A lysine stands near the end of a target helix, flanked by a histidine and an arginine, with acidic and nonpolar side chains nearby. The target is a response regulatory domain-containing protein from Alphaproteobacteria, and the binder is a nanobody. Every structure and outcome here is computed, and none has been confirmed by experiment.

Target: MPTEKRALVLIVEDEALVRMHGCAVLEGAGFGVLEAGSADEAVGILEQHGDIRLLFSDVDLPGGMTGIELAALVHKRWPGIGLLLTSGHQRPQAADLPDDGLFLRKPWKERDVVDRLRAILDRR

Starting nanobody: QVQLQESGGGLVQAGGSLRLSCAASGTTSSIITMGWYRQAPGKEREFVATILKFGRINYADSVKGRFTISRDNAKNTVYLQMNSLKPEDTAVYYCAVEDLGNTRPGPGFDYWGQGTQVTVSS

In silico complex, binder last:
Amino acid sequence: MPTEKRALVLIVEDEALVRMHGCAVLEGAGFGVLEAGSADEAVGILEQHGDIRLLFSDVDLPGGMTGIELAALVHKRWPGIGLLLTSGHQRPQAADLPDDGLFLRKPWKERDVVDRLRAILDRR
Amino acid sequence: QVQLQESGGGLVQAGGSLRLSCAASGTTSSIITMGWYRQAPGKEREFVATILKFGRINYADSVKGRFTISRDNAKNTVYLQMNSLKPEDTAVYYCAVEDLGNTRPGPGFDYWGQGTQVTVSS
């Protein structure tokens, strides 16, 4: 009883346990999931996988490229990918987000992540 | 608001080497990708190499193993080390940047240099 391939989400989170939890939540909600531990790894995955529909990324990524920069790059290069950002800090200023990016404050509730990603997907 | 200046082009014998540089000036804080493209007479501009702010690199197959791209983020400068040059590498080489600050969505790079000529004689 095969069905259409489920929508593919790239989760970007540097903390391994948080990333594993996010992956399990999204898989349990019926998404396909790819994982990245950094923005640089995420770009590599995006370049190799043309079927990614959604990005779920921490804003507070360590190293050089921030999650805000990653989201802006994805919006520019892959405008069909829906974006959901999360951070432990206050919501970023509106000028810092792509036009249709969404935001969840940490700690996020599992249902809120799933509902937001489904809403983004249903809009396009 | 970004100006790009290439340097390092010239005439070289086949098998030789050249190093290109491109310095970005102006409003550079949101430059995310720097790269090199080239255009031979009568041909379309083609991709050579790109480098992201923190290291991810892509090369065209035709230059892989012979060319090396690098960048100095503090100087907003990208380099292209070209080794084992061939006559078919003869082209005008253009520096290009992808800037996240004032960029409308769409394909391509936001700012381009004027180009530097590389000529490889047989």

Numbering runs sequentially along each chain, with no antibody scheme. That lysine is the target's K76, and the nanobody's CDR3 loop meets it and its neighbors, while CDR2 lies over the target's V43, E47 and M65, and CDR1 reaches E69 and R77. All mutations are in the nanobody, and each mutant is compared with the baseline, the best design so far.

Q: Which better describes the N102V+F109M mutant: a stronger predicted binder than the baseline, or a weaker one?

A: A stronger one, so it becomes the baseline. Neither CDR3 position had a steady contact before. Now V102 grazes the target's K76, while M109 still has none. So little new contact hardly explains the gain, and neither mutation can claim it alone.

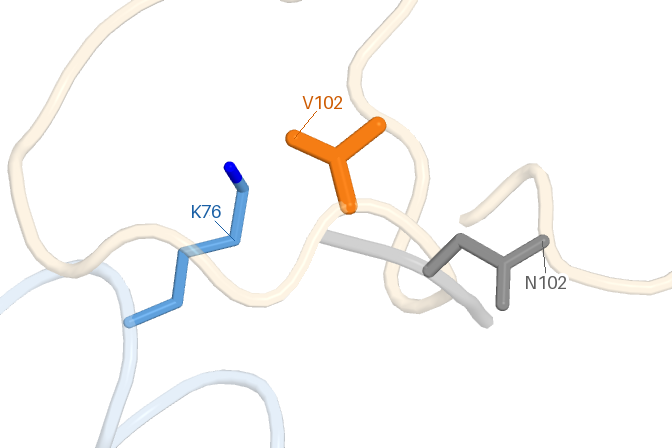
N102V beside the target's K76, with the old side chain gray, the new one orange and target residues blue. Only one of the repeated predictions is pictured each time, with dashes for its possible hydrogen bonds; some don't hold up in repeat predictions, and the text doesn't count them.

Q: If I introduce I32S+G106E, does predicted binding go down?

A: Yes, steeply, and no reliable pose emerges. In CDR1, I32 rests against the target's M65 and E69, and serine offers far less nonpolar surface. In CDR3, G106 makes a backbone-to-backbone hydrogen bond with the target's K76, which may need a shape that glycine adopts more easily than glutamate. The baseline stays.

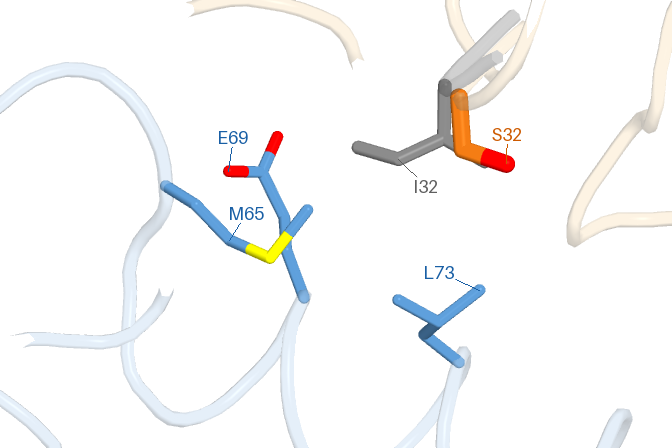
I32S with the target's M65, E69 and L73.

Q: How would I32W+L100K change the modelled interaction with the target?

A: It would weaken it greatly, leaving the pose uncertain. Tryptophan may be too bulky for the place I32 fills. L100, in CDR3, lies against the target's E69, A72 and L73, and although lysine might pair with E69, it would bring charge onto a largely nonpolar patch.

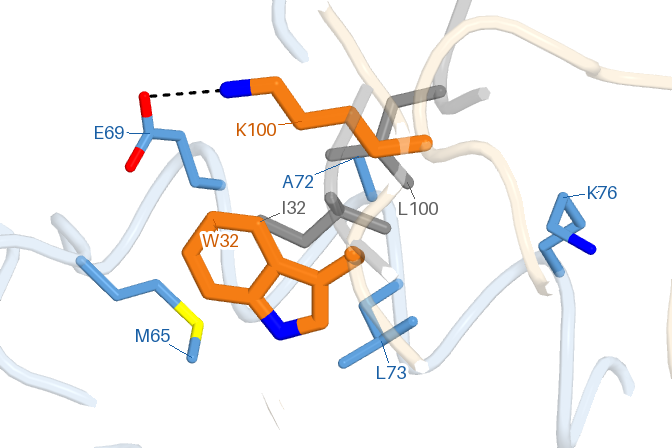
L100K and I32W with the target's M65, E69, A72, L73 and K76.

Q: Is I32L+F54M+G108F predicted to bind more strongly than the baseline, or more weakly?

A: Far more weakly, with no dependable placement. Leucine keeps the size of I32 but moves its branch point. Methionine replaces the CDR2 ring that lies on the target's G64, and phenylalanine adds bulk where G108 only brushes the target's K76. Any of the three could be responsible.

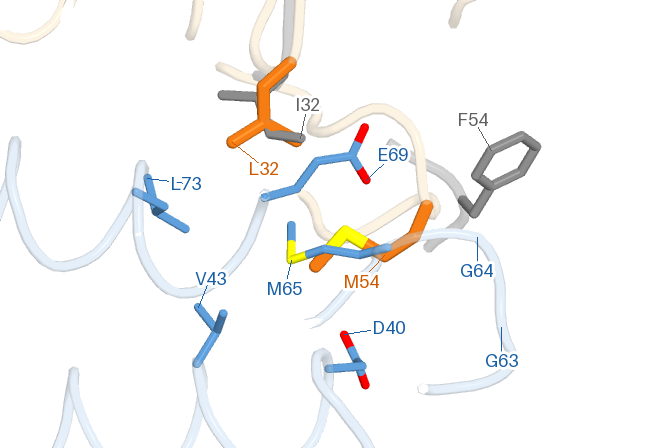
F54M and I32L with target residues including G64, M65 and E69.

Q: Suppose I introduce L100E+G108V: does predicted binding fall?

A: Yes, sharply, and the model cannot settle on a pose. Glutamate at 100 would sit by the target's E69, inviting repulsion, while valine at 108 may stiffen CDR3. Both charges have now fared badly in place of L100, which suggests a nonpolar preference, though each came with another mutation.

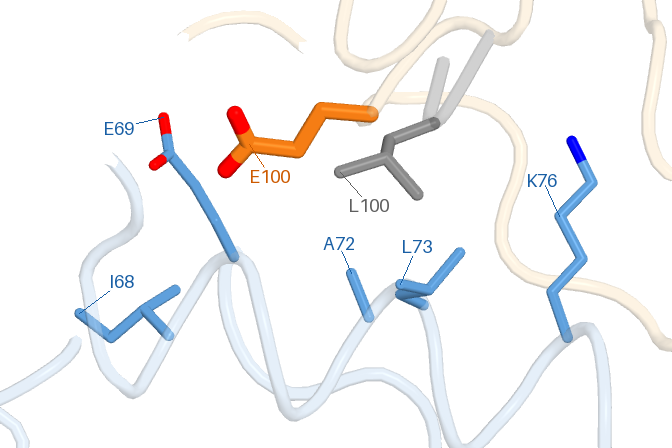
L100E with the target's I68, E69, A72, L73 and K76.

Q: What would P105A+D110F do to the predicted interaction?

A: It would weaken it severely, and no trustworthy pose remains. In the baseline's CDR3, P105 leans on the target's P79 and D110 forms a salt bridge with the target's K76. Alanine gives up the ring that restrains the loop, and phenylalanine cannot replace the charge.

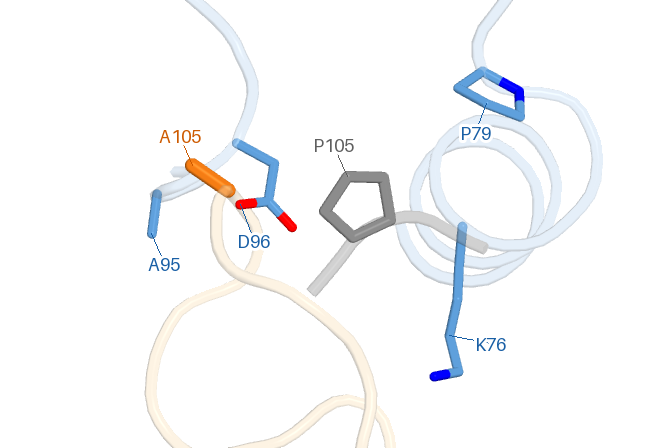
P105A laid onto the baseline pose, with the target's K76, P79, A95 and D96.

Q: Which fits L52F+R56Y+G108R: a stronger predicted binder, or a weaker one?

A: A much weaker one, without a credible pose. In CDR2, L52 sits against the target's V43 and M65, while R56 runs along the target's D40, V43 and G44 to pair with E47. Two aromatic rings may crowd this surface, and tyrosine forfeits the salt bridge. Arginine at 108 also brings positive charge near the target's K76.

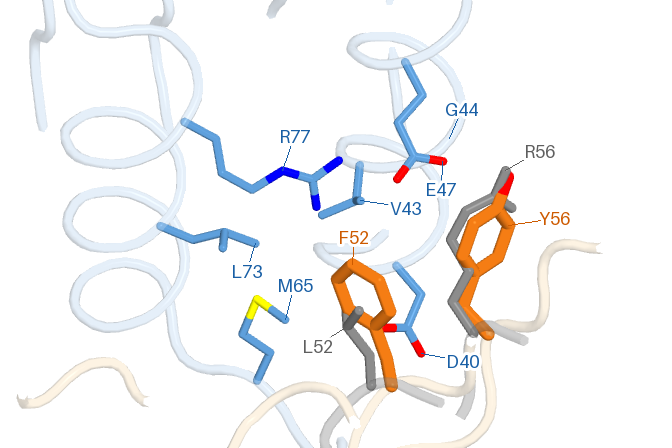
R56Y and L52F with target residues including D40, V43, E47 and M65.

Q: If I make I32V+F54I+G101A, does predicted binding go down?

A: No, it goes up, and all three mutations carry forward. Where F54 lay on the target's G64, I54 meets A39, D40 and M65. The nanobody's R56 leaves the target's G44 and gains a salt bridge with D40. V32 touches the target only lightly, at M65 and L73, and position 101 still has no steady contact. A better-seated CDR2 is a plausible explanation, but no mutation is tested alone.

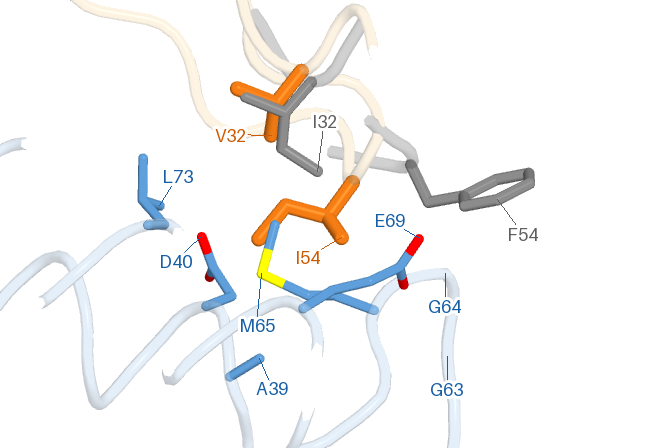
F54I and I32V with target residues including A39, D40, G64, M65 and L73.

Q: How would K53N+E98W change the modelled interaction?

A: It would weaken it drastically, leaving no reliable pose. K53, in CDR2, pairs with the target's E69. E98, in CDR3, lies against the target's K76 and R77 and pairs with R77. Both replacements are neutral, so the loss of two salt bridges is a likely cause.

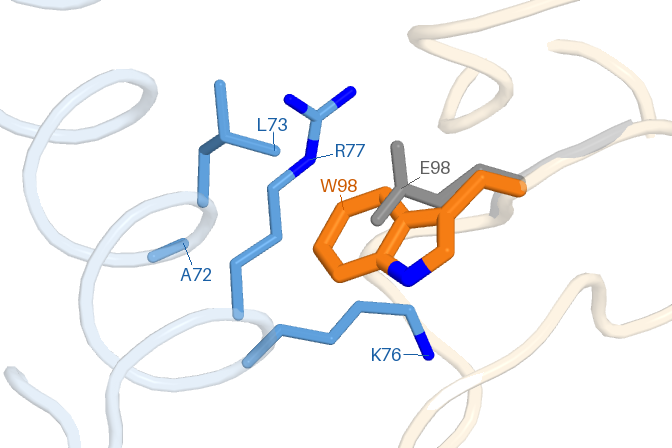
E98W laid onto the baseline pose, with the target's A72, L73, K76 and R77.

Q: Should we expect P107W+D110S to bind more strongly than the baseline, or more weakly?

A: Much more weakly, and its placement is uncertain. P107, in CDR3, only skims the target's K76 and R77, and tryptophan may not fit there. Serine, like phenylalanine earlier, removes the charge with which D110 holds that lysine. The shared loss points toward the salt bridge without proving its role.

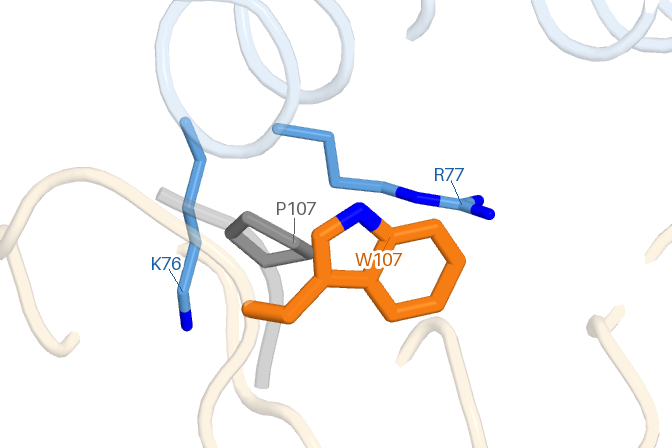
P107W with the target's K76 and R77.

Q: If I introduce R104E+P107R, does predicted binding drop?

A: No, it rises, and this becomes the baseline. In CDR3, E104 grazes the target's K76 just as R104 did, and R107 loses the proline's faint contacts. The new contacts come from the nanobody's P105, which now also rests on the target's H75 and K76. Perhaps the loop settles differently, or an acid at 104 better suits this basic patch.

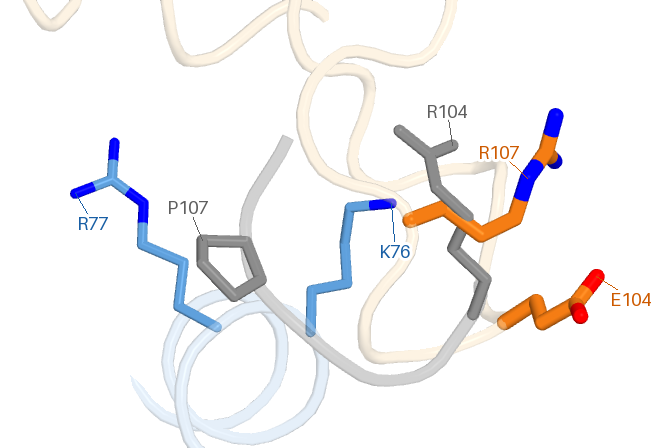
R104E and P107R with the target's K76 and R77.

Q: What would R56Y+P105D do to the predicted interaction?

A: It would weaken it greatly, so the baseline stays. Y56 still covers the target's D40, V43, G44 and E47, but lacks arginine's salt bridges to both acids and its hydrogen bond to the D40 backbone. D105 keeps none of proline's contacts. The nanobody's backbone bond from G106 to the target's K76 also goes, though D99 gains one. Covering the surface seems a poor substitute for matching its charge.

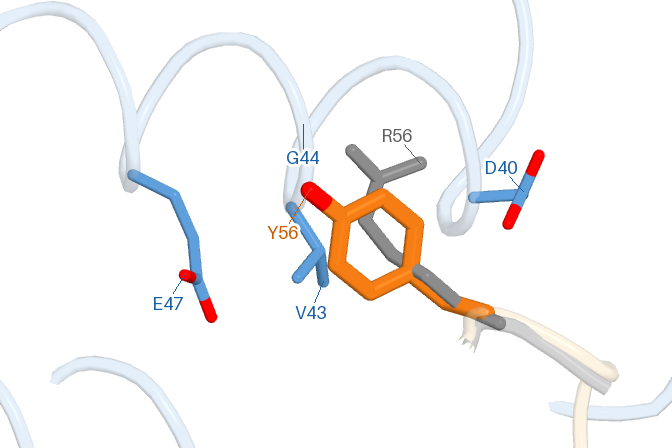
R56Y with the target's D40, V43, G44 and E47.

Q: Which describes R56K+E104G: a stronger predicted binder, or a weaker one?

A: A far weaker one. K56 keeps the target's V43 and E47 but loses D40, probably because a single amine cannot span two acids as arginine's broad tip can. G104 still brushes the target's K76, yet the nanobody's P105 slips off H75 and K76, and its E98 stops lying against R77. Glycine may loosen CDR3, so lysine need not bear all the blame.

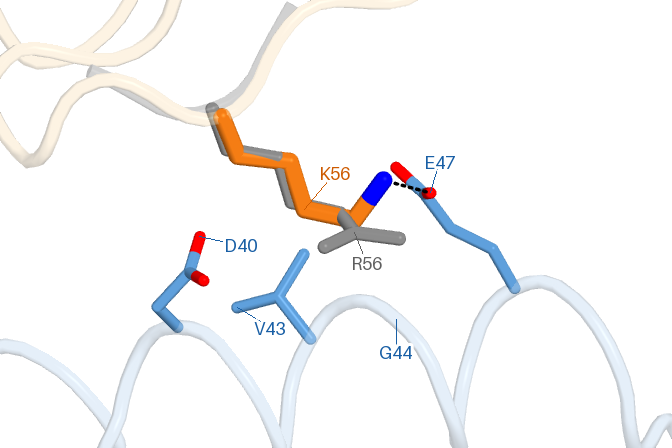
R56K with the target's D40, V43, G44 and E47.

Q: If I try R56Q+D99W, does predicted binding go down?

A: Yes, heavily, and no convincing pose is found. Glutamine can donate hydrogen bonds but has no charge for the target's D40 and E47. In CDR3, tryptophan replaces a small acid that lightly touches the target's K76, and may crowd the loop.

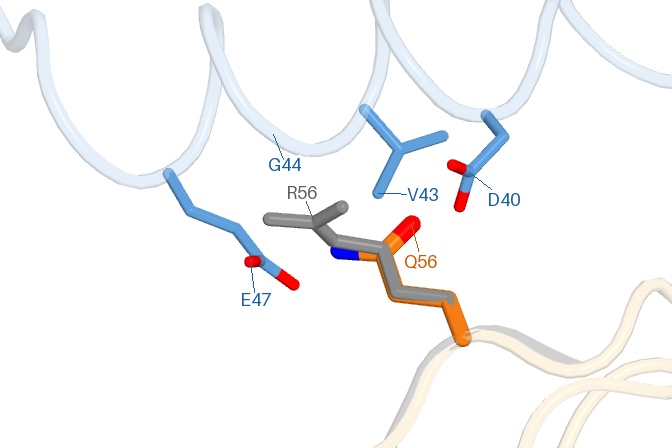
R56Q laid onto the baseline pose, with the target's D40, V43, G44 and E47.

Q: How would N58H+P105D change the modelled interaction?

A: It would weaken it, though less than R56Y+P105D does. In CDR2, H58 preserves asparagine's hydrogen bond to the target's E47. D105 again gives up the target's H75, K76 and P79, making it the likelier culprit. Elsewhere, the nanobody's L52, I54 and E98 lose their packing against V43, G64 and R77, respectively.

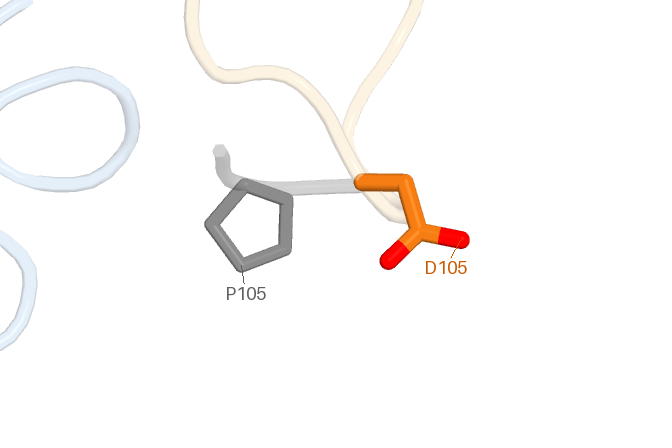
P105D with the baseline nanobody laid onto the new pose, and no target residue near enough to draw.

Q: Is N58D+E98D a stronger predicted binder than the baseline, or a weaker one?

A: A much weaker one, with no settled pose. Aspartate at 58 turns a hydrogen-bond donor into a like charge facing the target's E47. Aspartate at 98 keeps its charge but is one carbon shorter, and may fall short of the target's R77.

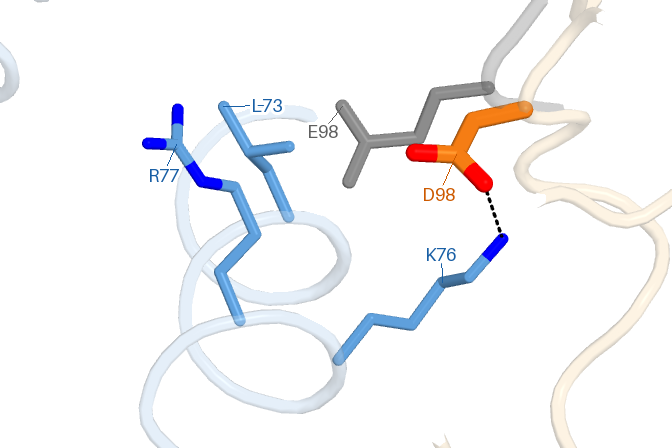
E98D with the target's L73, K76 and R77.

Q: If I introduce T33N+R56K+T103S, does predicted binding fall?

A: Yes, a long way, and the pose becomes unreliable. T33, in CDR1, hydrogen-bonds to the target's R77, and asparagine changes that geometry. T103, in CDR3, bonds to the target's H75 through its backbone, which serine could in principle still do. R56K has already appeared in a large loss, making it a suspect.

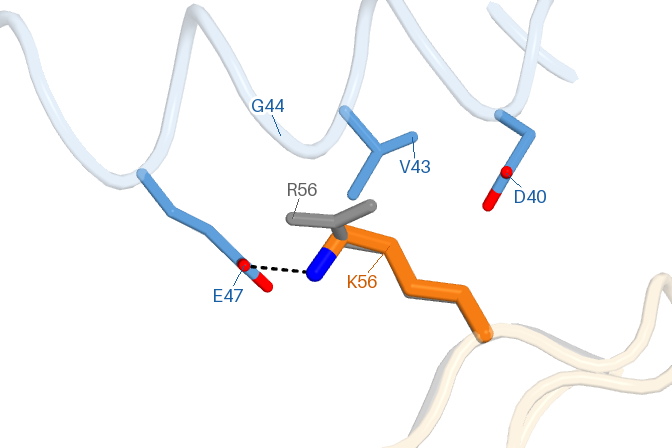
R56K with the target's D40, V43, G44 and E47.

The best design is the baseline reached with R104E+P107R, which also carries N102V+F109M and I32V+F54I+G101A. It has a confidently modelled interface and is predicted to bind far better than the starting nanobody.

Final nanobody: QVQLQESGGGLVQAGGSLRLSCAASGTTSSIVTMGWYRQAPGKEREFVATILKIGRINYADSVKGRFTISRDNAKNTVYLQMNSLKPEDTAVYYCAVEDLAVTEPGRGMDYWGQGTQVTVSS

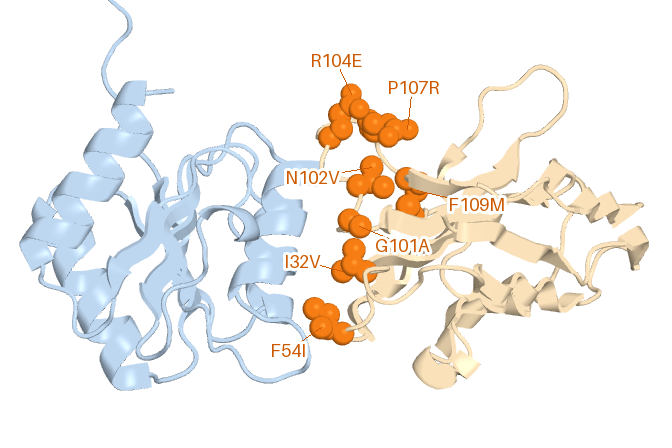
The whole final complex, with the target pale blue, the nanobody pale orange and side chains that differ from the start as orange spheres.

So what does this target want? Since mutations always came in groups, each preference is an inference. On the acidic side, the predictions favor arginine at nanobody position 56 to span the target's D40 and E47, a hydrogen-bond donor at 58 for E47, and lysine at 53 for E69. On the basic side, they favor glutamate at 98 and threonine at 33 for the target's R77, and aspartate at 110 for K76.

Between these charges, they favor aliphatic side chains: the nanobody's L52 on V43, I54 on M65, L100 on A72 and L73, and a compact, beta-branched residue at 32. They also favor a CDR3 that keeps P105 against the target's H75, K76 and P79 and offers backbone hydrogen bonds from V102, T103 and G106.

The predictions argue against neutralizing or shortening the salt-bridge partners, putting charge at 100 or 105, placing an acid at 58, and adding bulk at 32 or 108. The room for change appears to lie at 54 and at the edges of the interface, where side chains touch the target lightly or not at all.